# Fitting a minibinder to a charged face of a HAD-IA family hydrolase

A surface rich in lysine and arginine poses a double problem for a binder. Each side chain ends in a positive charge that needs water or a polar partner, yet its long hydrocarbon stem can lie against nonpolar groups. The site considered here, on a HAD-IA family hydrolase from the Microgenomates group, mixes such residues with acidic and hydrophobic ones across helices and loops.

Target sequence: MIKALIFDFSRTLFFPKDKEYTGELNALHRKLAVNPSYDILQNFEFNEELMIFLRNLKNRYKLYLFTSGTIQDAPEIKYKVASLFEKIFSAEQMAISKKDLESYKRISRTLKLKPEEILFVDDLEDNILAAKYAGLNVFQYKDNHSLMDYIDLLE

Starting binder sequence: KKKITDEEYESQKKAYDEKREYLKEVDEKFEEFLNLSEEEKEKNAKAFEAYEEKVLKEAAEKYPKAQSGFVYPKEDYEKQ

Backbone model:
Amino acid sequence: MIKALIFDFSRTLFFPKDKEYTGELNALHRKLAVNPSYDILQNFEFNEELMIFLRNLKNRYKLYLFTSGTIQDAPEIKYKVASLFEKIFSAEQMAISKKDLESYKRISRTLKLKPEEILFVDDLEDNILAAKYAGLNVFQYKDNHSLMDYIDLLE
Amino acid sequence: KKKITDEEYESQKKAYDEKREYLKEVDEKFEEFLNLSEEEKEKNAKAFEAYEEKVLKEAAEKYPKAQSGFVYPKEDYEKQ
Repeated sequence: MIKALIFDFSRTLFFPKDKEYTGELNALHRKLAVNPSYDILQNFEFNEELMIFLRNLKNRYKLYLFTSGTIQDAPEIKYKVASLFEKIFSAEQMAISKKDLESYKRISRTLKLKPEEILFVDDLEDNILAAKYAGLNVFQYKDNHSLMDYIDLLE
Repeated sequence: KKKITDEEYESQKKAYDEKREYLKEVDEKFEEFLNLSEEEKEKNAKAFEAYEEKVLKEAAEKYPKAQSGFVYPKEDYEKQ
């Protein structure tokens, strides 16, 4: 039985407004942050539909983030994220890799959950494969509808 | 992104698999921990965390060539 949902942040819940940008969100954030007039919400946006859906799930699942970097620590983002997620795991801060199956075993141990009690959602295939081979349930994010339909079937 | 030969893949996989074998005890100890009562889990949580940290550090020292960013079973590699 699934007890926890762990989400990637970049390109699952948080996107660059510049739809032509194909690089890493944390890299863009660091590049823009050297400018004192930088406004993160003029350059990035939340997946609002999915965020609303997840808020309705808080009474059924514990919700977590597993991010690659630290963009989620910006004050404009942190309060919205903190209202929804129990804990944020940052690969950069933990000195681990999202492509290493041992990273997911470490998260499972930190949460005191069996890997099979966790659903991991991420847009990147390599991260999904690592989580799968650690024993987690996985869903590769592509669009909100397919994800929401899948989660509704977990009961 | 990284393009590697079959020989490089097998070498990296071997190093990584040896590290995983070394870490199997952590998996076993965690399963034992999860079978404890809630009271015993609370009492033993810090000891388990210290044990895990120690073993992960030892594995990193013993298997320095086991790349943390390379993790695919062979069957998934062959699907690519």

Nothing here comes from an experiment: the structures and all effects on binding are computed.

The 80-residue binder meets the target with two helices and a loop. Each variant makes one substitution in the running best, initially the starting design, and is compared with it.

## F30E

F30E, in the binder's first helix, is predicted to weaken binding greatly. Phe30 lies against the target's Ser108, Arg109, Lys112 and Leu113, whereas the glutamate variant cannot be placed reliably on the target. Although an acid might seem suited to these basic neighbours, the broad nonpolar ring probably matters more. Phe30 stays.

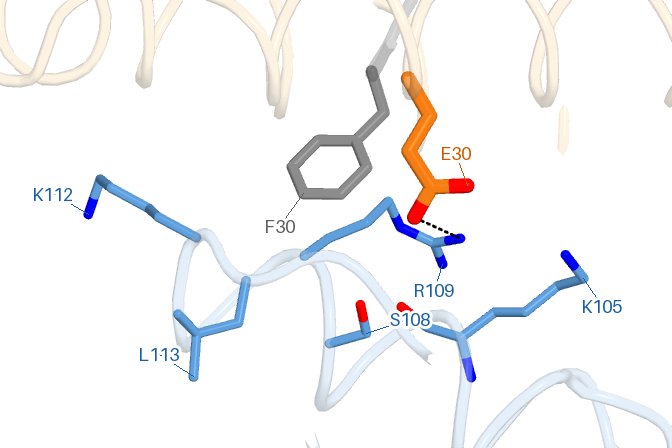
F30E, with the old side chain in gray, the new one in orange, and target residues including Arg109, Lys112 and Leu113 in blue. Each close-up shows one of several predicted models, with close polar atoms joined by dashes; the description keeps to bonds found in a majority of the models.

## L34K

One helical turn along, L34K scores far below the running best. Leu34 touches the target's Lys112 and Lys114, and with lysine in its place no convincing complex emerges. A positive charge between those lysines would plausibly be repelled, and leucine is kept.

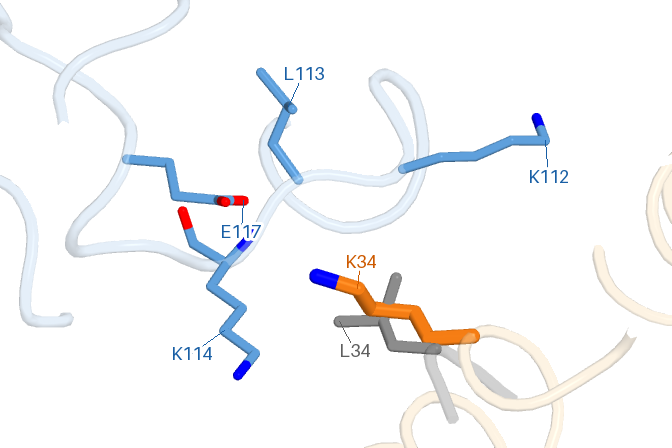
L34K beside the target's Lys112, Leu113, Lys114 and Glu117.

## E52Q

In the second helix, E52Q is predicted to be severely damaging. Glu52 rests against the target's Arg109 and forms a salt bridge with it, while glutamine leaves the binding mode uncertain. The two side chains are nearly the same size, which points to the lost charge as the cause. The substitution is dropped.

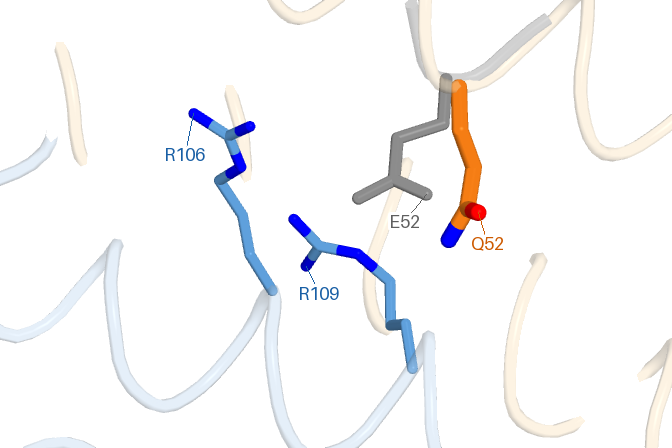
E52Q overlaid on the earlier design's pose, with the target's Arg106 and Arg109.

## Y72F

The loop substitution Y72F is predicted to be harmless, ranking about level with the running best. Tyr72 has no persistent target contact in this design, while phenylalanine reaches the target's Tyr133. The hydroxyl seems dispensable, but the added contact brings no clear benefit, so tyrosine remains.

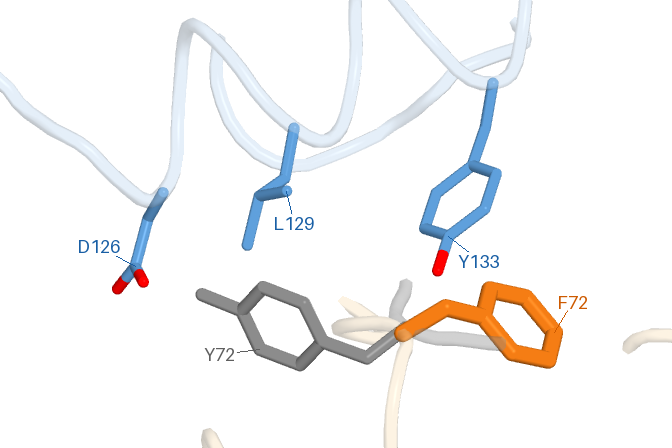
Y72F near the target's Asp126, Leu129 and Tyr133.

## E52D

E52D is predicted to strengthen binding. Aspartate is one methylene shorter than glutamate and keeps both the packing and the salt bridge with the target's Arg109. Elsewhere, the binder's Arg20 gains contact with the target's Glu102. The unchanged contacts at position 52 do not themselves explain the gain. This variant becomes the running best.

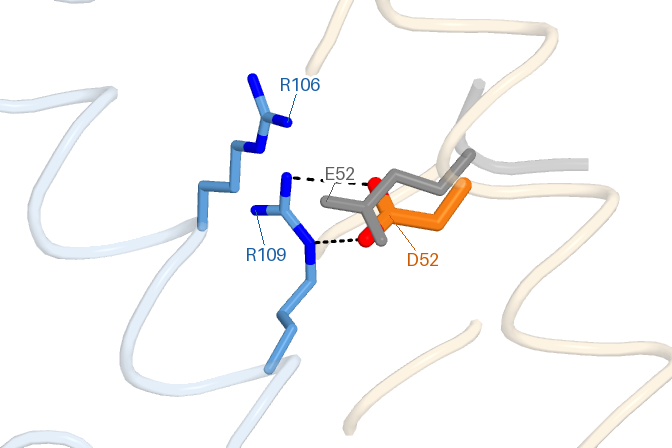
E52D with the target's Arg106 and Arg109.

## D76K

Reversing a loop charge with D76K is predicted to be advantageous. Asp76 touches the target's Leu129 and hydrogen bonds to its Tyr133. Lysine gives up that bond, stays against Leu129, and forms salt bridges with the target's Glu125 and Asp126. A long, positive side chain appears better matched to this acidic patch, and it is carried forward alongside Asp52.

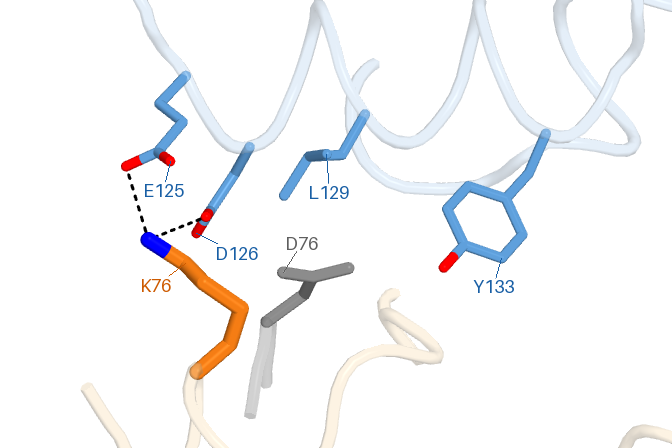
D76K with the target's Glu125, Asp126, Leu129 and Tyr133.

## D27N

D27N, in the first helix, ranks far worse and is discarded. Asp27 forms salt bridges with the target's Lys105 and Arg109, but the asparagine variant has no dependable placement. Since the amide preserves shape while removing charge, the loss is likely electrostatic.

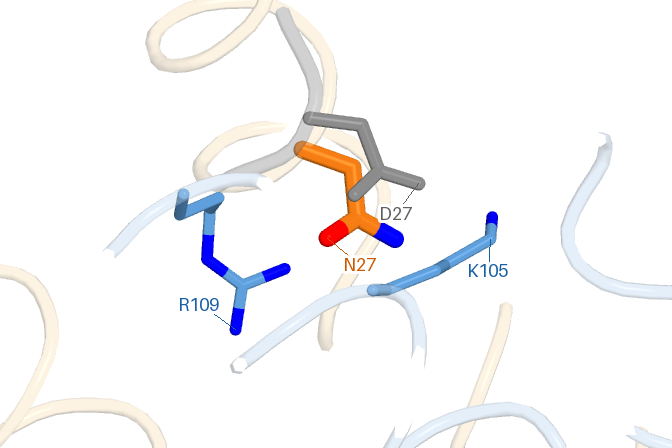
D27N overlaid on the earlier design's pose, with the target's Lys105 and Arg109.

## D52E

Restoring glutamate with D52E is predicted to be tolerated, with no clear change in rank. Either acid lies against the target's Arg109 and pairs with its charge, although this variant loses the salt bridge from the binder's Glu49 to the target's Lys112. Aspartate's earlier advantage is not evident with Lys76 present, suggesting that charge matters more consistently than length. Asp52 is retained.

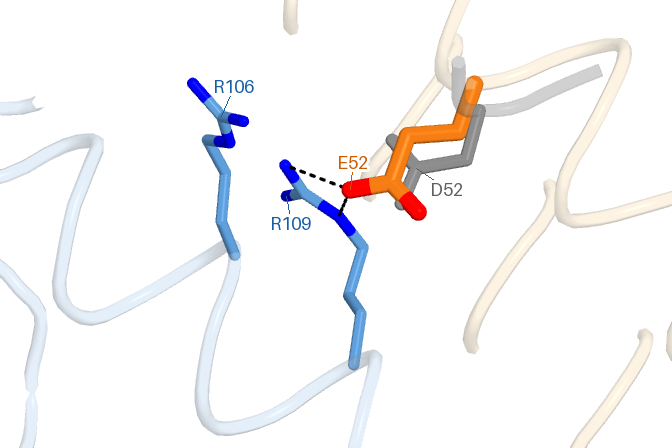
D52E beside the target's Arg106 and Arg109.

## R20D

In the first helix, R20D is predicted to be harmful. Arg20 touches the target's Leu101 and forms a salt bridge with its Glu102, despite the nearby positive charge of its Lys105. Aspartate loses those contacts and sets a negative charge near Glu102. This probably outweighs a new contact between the binder's Leu56 and that glutamate. Arg20 stays.

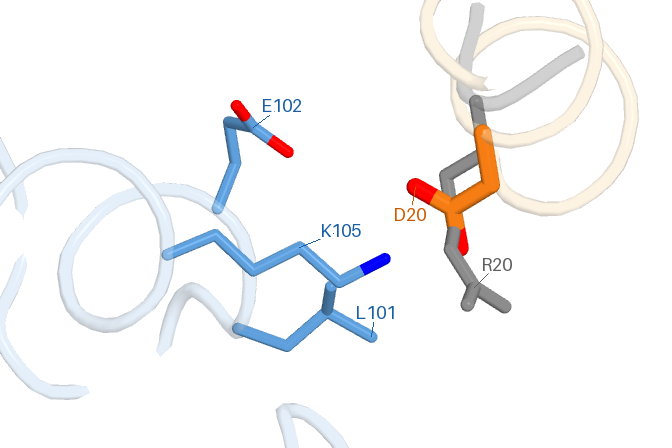
R20D with the target's Leu101, Glu102 and Lys105.

## F48H

A large loss of binding is predicted for F48H, in the second helix. Phe48 lies against the target's Arg109, and histidine yields no trustworthy arrangement of the complex. Its smaller, more polar ring may cover the arginine less well. Phenylalanine is kept.

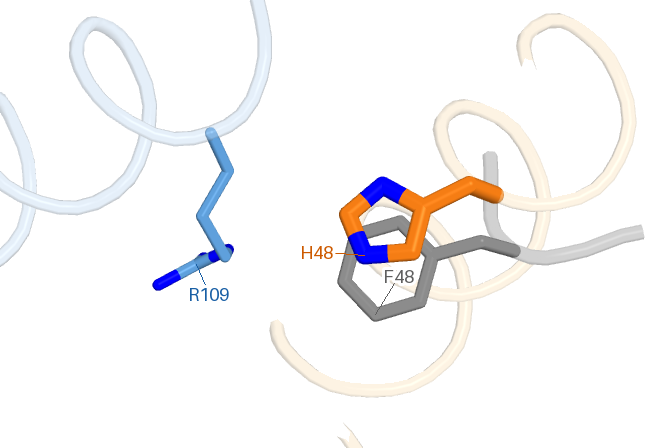
F48H overlaid on the earlier design's pose, with the target's Arg109.

## R20N

R20N scores about the same as the running best. Asparagine keeps contact with the target's Leu101, giving up the salt bridge to Glu102 but also relieving the like-charge approach to Lys105. Other contacts rearrange: for example, the binder's Tyr16 gains a hydrogen bond to the Leu101 backbone, while its Pro73 leaves the target's Tyr133. Position 20 apparently needs no positive charge, though Arg20 remains in the running best.

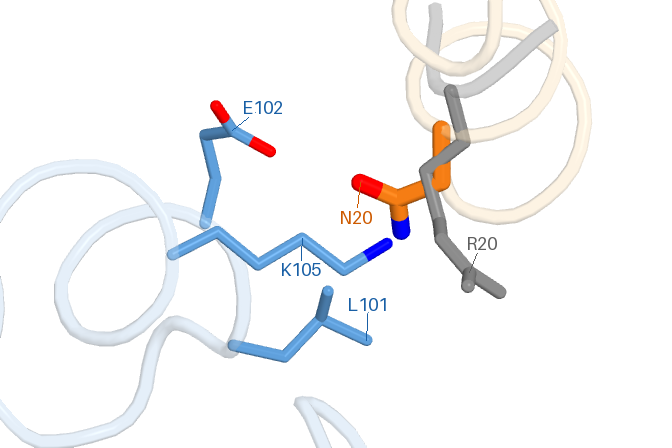
R20N near the target's Leu101, Glu102 and Lys105.

## V26L

V26L, in the first helix, is predicted to be helpful. Valine and leucine both rest against the target's Arg109, so no new partner accounts for the gain. Leucine's longer reach may simply fit the arginine's stem more closely. Leu26 joins Asp52 and Lys76 in the running best.

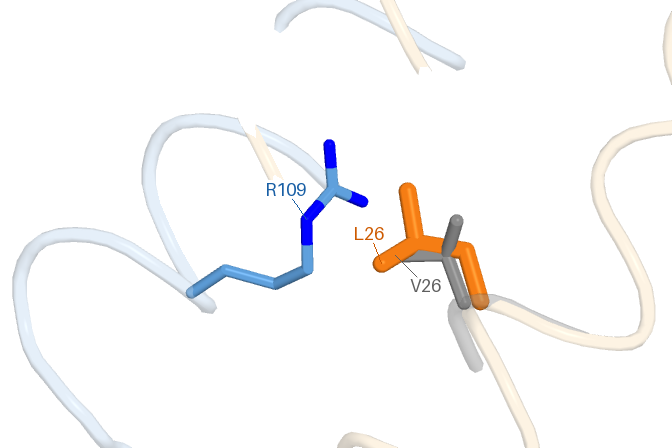
V26L beside the target's Arg109.

## D27E

Lengthening the neighbouring acid with D27E is predicted to weaken binding. In the current design, Asp27 only grazes the target's Lys105 and Arg109. Glutamate reaches Lys105 and forms a salt bridge, but also approaches the target's Glu102. Repulsion there may cost more than the bridge returns, and Asp27 stays.

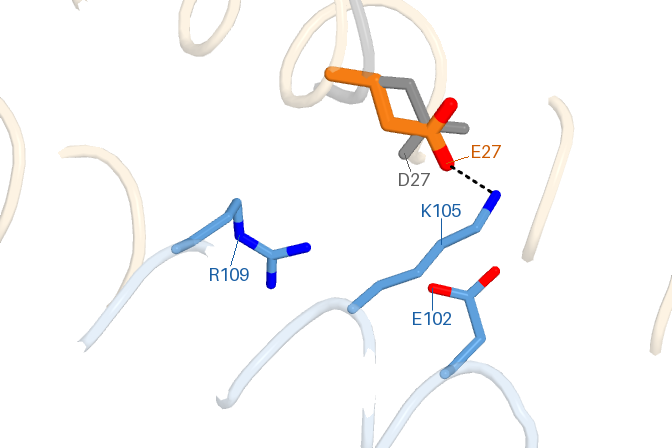
D27E with the target's Glu102, Lys105 and Arg109.

## V71Y

The loop variant V71Y scores below the running best and is set aside. Val71 touches the target's Asp126. Tyrosine keeps that contact, adds a hydrogen bond to it, and reaches the target's Lys99. These contacts do not explain the decline, and they show that a busier interface need not rank better.

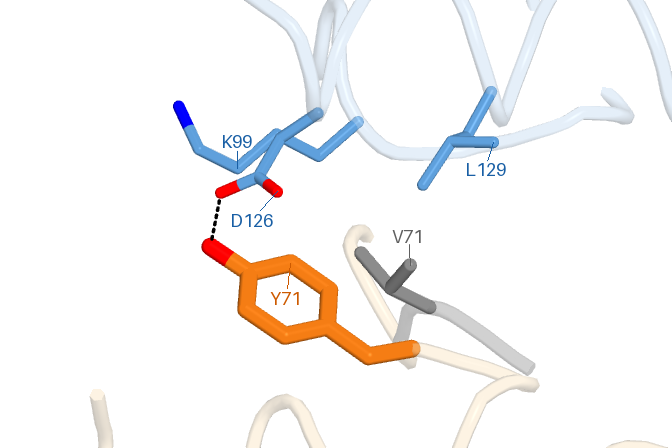
V71Y with the target's Lys99, Asp126 and Leu129.

## E49L

E49L, in the second helix, is predicted to be very harmful. Glu49 forms a salt bridge with the target's Lys112, which leucine cannot do, and the variant's position on the target becomes uncertain. An acid seems preferred, but the bridge may not be the whole reason, since D52E loses it at no clear cost. Glu49 is retained.

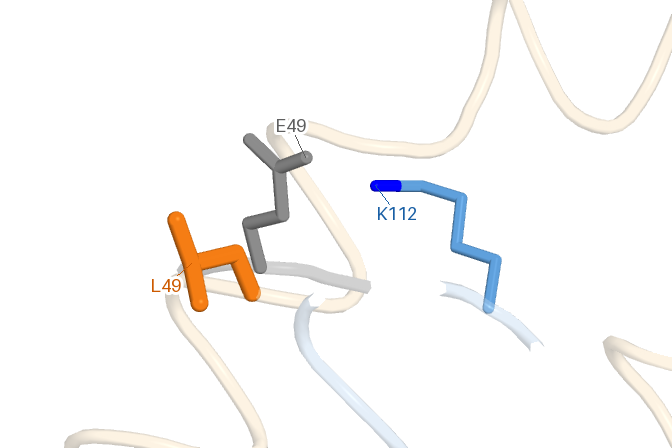
E49L overlaid on the earlier design's pose, with the target's Lys112.

## F33D

With F33D in the first helix, the design ranks far worse. Phe33 leans on the target's Lys112. Aspartate could in principle pair with that lysine, yet no reliable complex is predicted. This position probably serves to cover the lysine's hydrocarbon stem, and the ring stays.

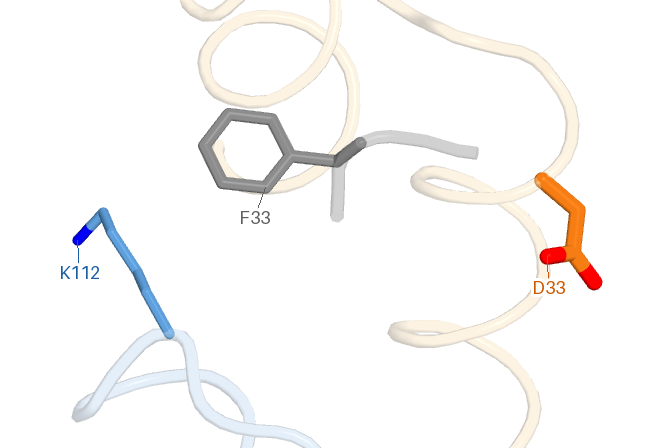
F33D overlaid on the earlier design's pose, beside the target's Lys112.

## P73V

P73V, in the loop, is predicted to weaken binding sharply. Pro73 sits against the target's Tyr133, whereas valine finds no lasting contact. The binder shifts, and its Tyr16, Val71 and Tyr72 lose their packing against the target's Asp100, Asp126 and Leu101, respectively. Proline restricts the backbone and may hold the loop in a shape that supports these contacts. It is kept.

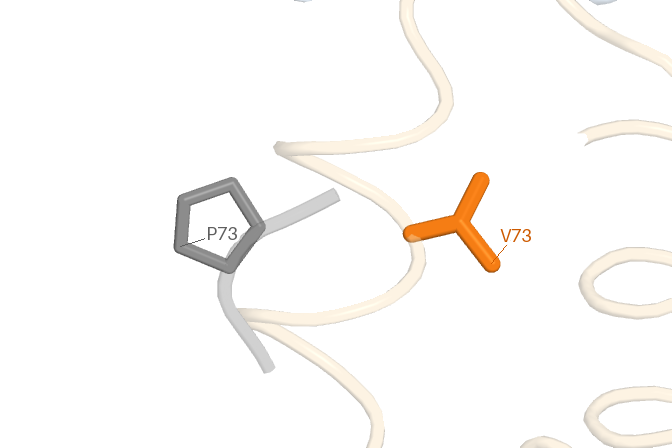
P73V, with the old binder overlaid on the new pose and no target residue near enough to draw.

## L56V

In the second helix, L56V is predicted to be tolerated, leaving the ranking about unchanged. Leu56 contacts the target's Arg106, while the shorter valine only brushes that residue and Arg109. Close packing here appears to contribute little. The running best keeps leucine.

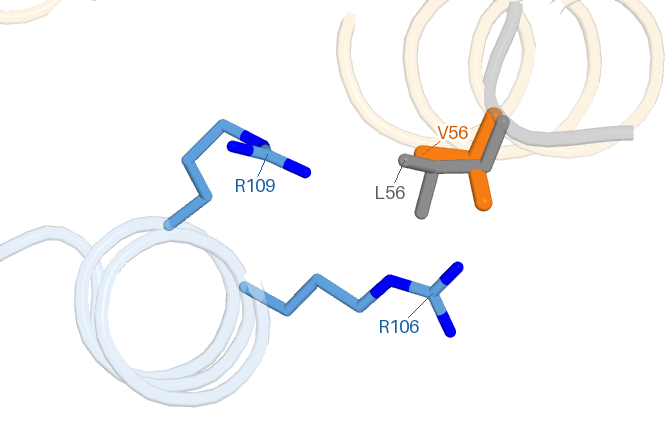
L56V near the target's Arg106 and Arg109.

## Y72A

Y72A ranks worse and is not carried forward. In the running best, Tyr72 reaches from the loop to the target's Leu101 and Tyr133, and alanine holds neither contact. The binder also loses packing from Tyr16 to the target's Leu101 and from Val71 to its Asp126, along with Lys76's salt bridge to its Glu125. The binder's Glu49 does gain packing against the target's Lys112. Given the earlier tolerance of phenylalanine, the ring seems to be the useful part of this tyrosine.

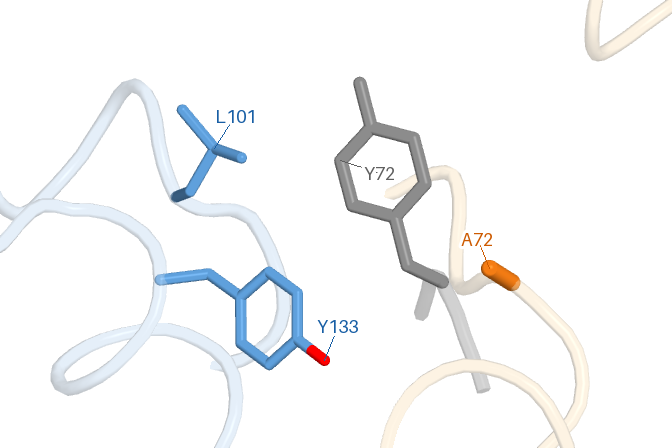
Y72A with the target's Leu101 and Tyr133.

## The design with V26L, E52D and D76K

The best design overall combines V26L, E52D and D76K. It ranks far better than the start, and its interface is predicted with confidence.

Final binder sequence: KKKITDEEYESQKKAYDEKREYLKELDEKFEEFLNLSEEEKEKNAKAFEAYDEKVLKEAAEKYPKAQSGFVYPKEKYEKQ

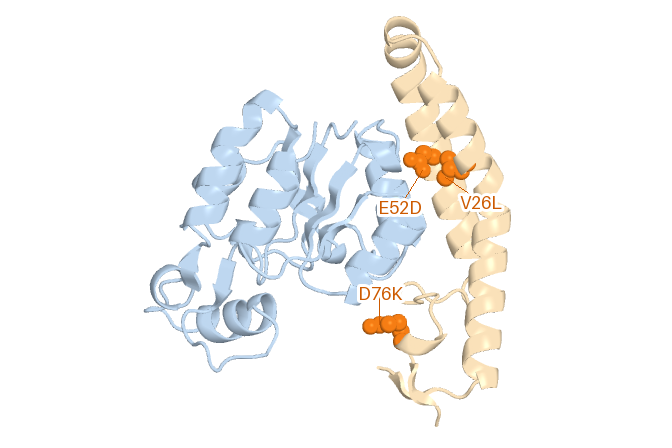
The whole final complex, with the target in pale blue, the binder in pale orange, and the V26L, E52D and D76K side chains as orange spheres.

## What this target wants from a binder

The predictions favor a binder that serves both the stems and the charged tips of the target's basic residues. Binder residues Leu26, Phe30 and Phe48 provide nonpolar cover for the target's Arg109, while Phe30, Phe33 and Leu34 do the same for its Lys112. The charged or polar replacements tried at binder positions 30, 33, 34 and 48 are all predicted to be very damaging, even when the charge complements the target's.

Acids are favored at binder positions 49 and 52, facing the target's Lys112 and Arg109, and either acid can serve at 52. Position 27 favors aspartate over both its amide and the longer glutamate, although it is not a prominent contact in the final model. Binder position 20 accepts arginine or asparagine, but aspartate there, near the target's Glu102, is best avoided. Position 56 accepts leucine or valine. The binder's Tyr16 contacts the target's Asp100 and Leu101, though no variant tests it.

In the binder's loop, the predictions favor valine over tyrosine at 71, an aromatic ring at 72, proline at 73, and lysine at 76 to meet the target's Glu125 and Asp126. Across the site, they favor matching each charge to its immediate neighbours while keeping the nonpolar cover intact.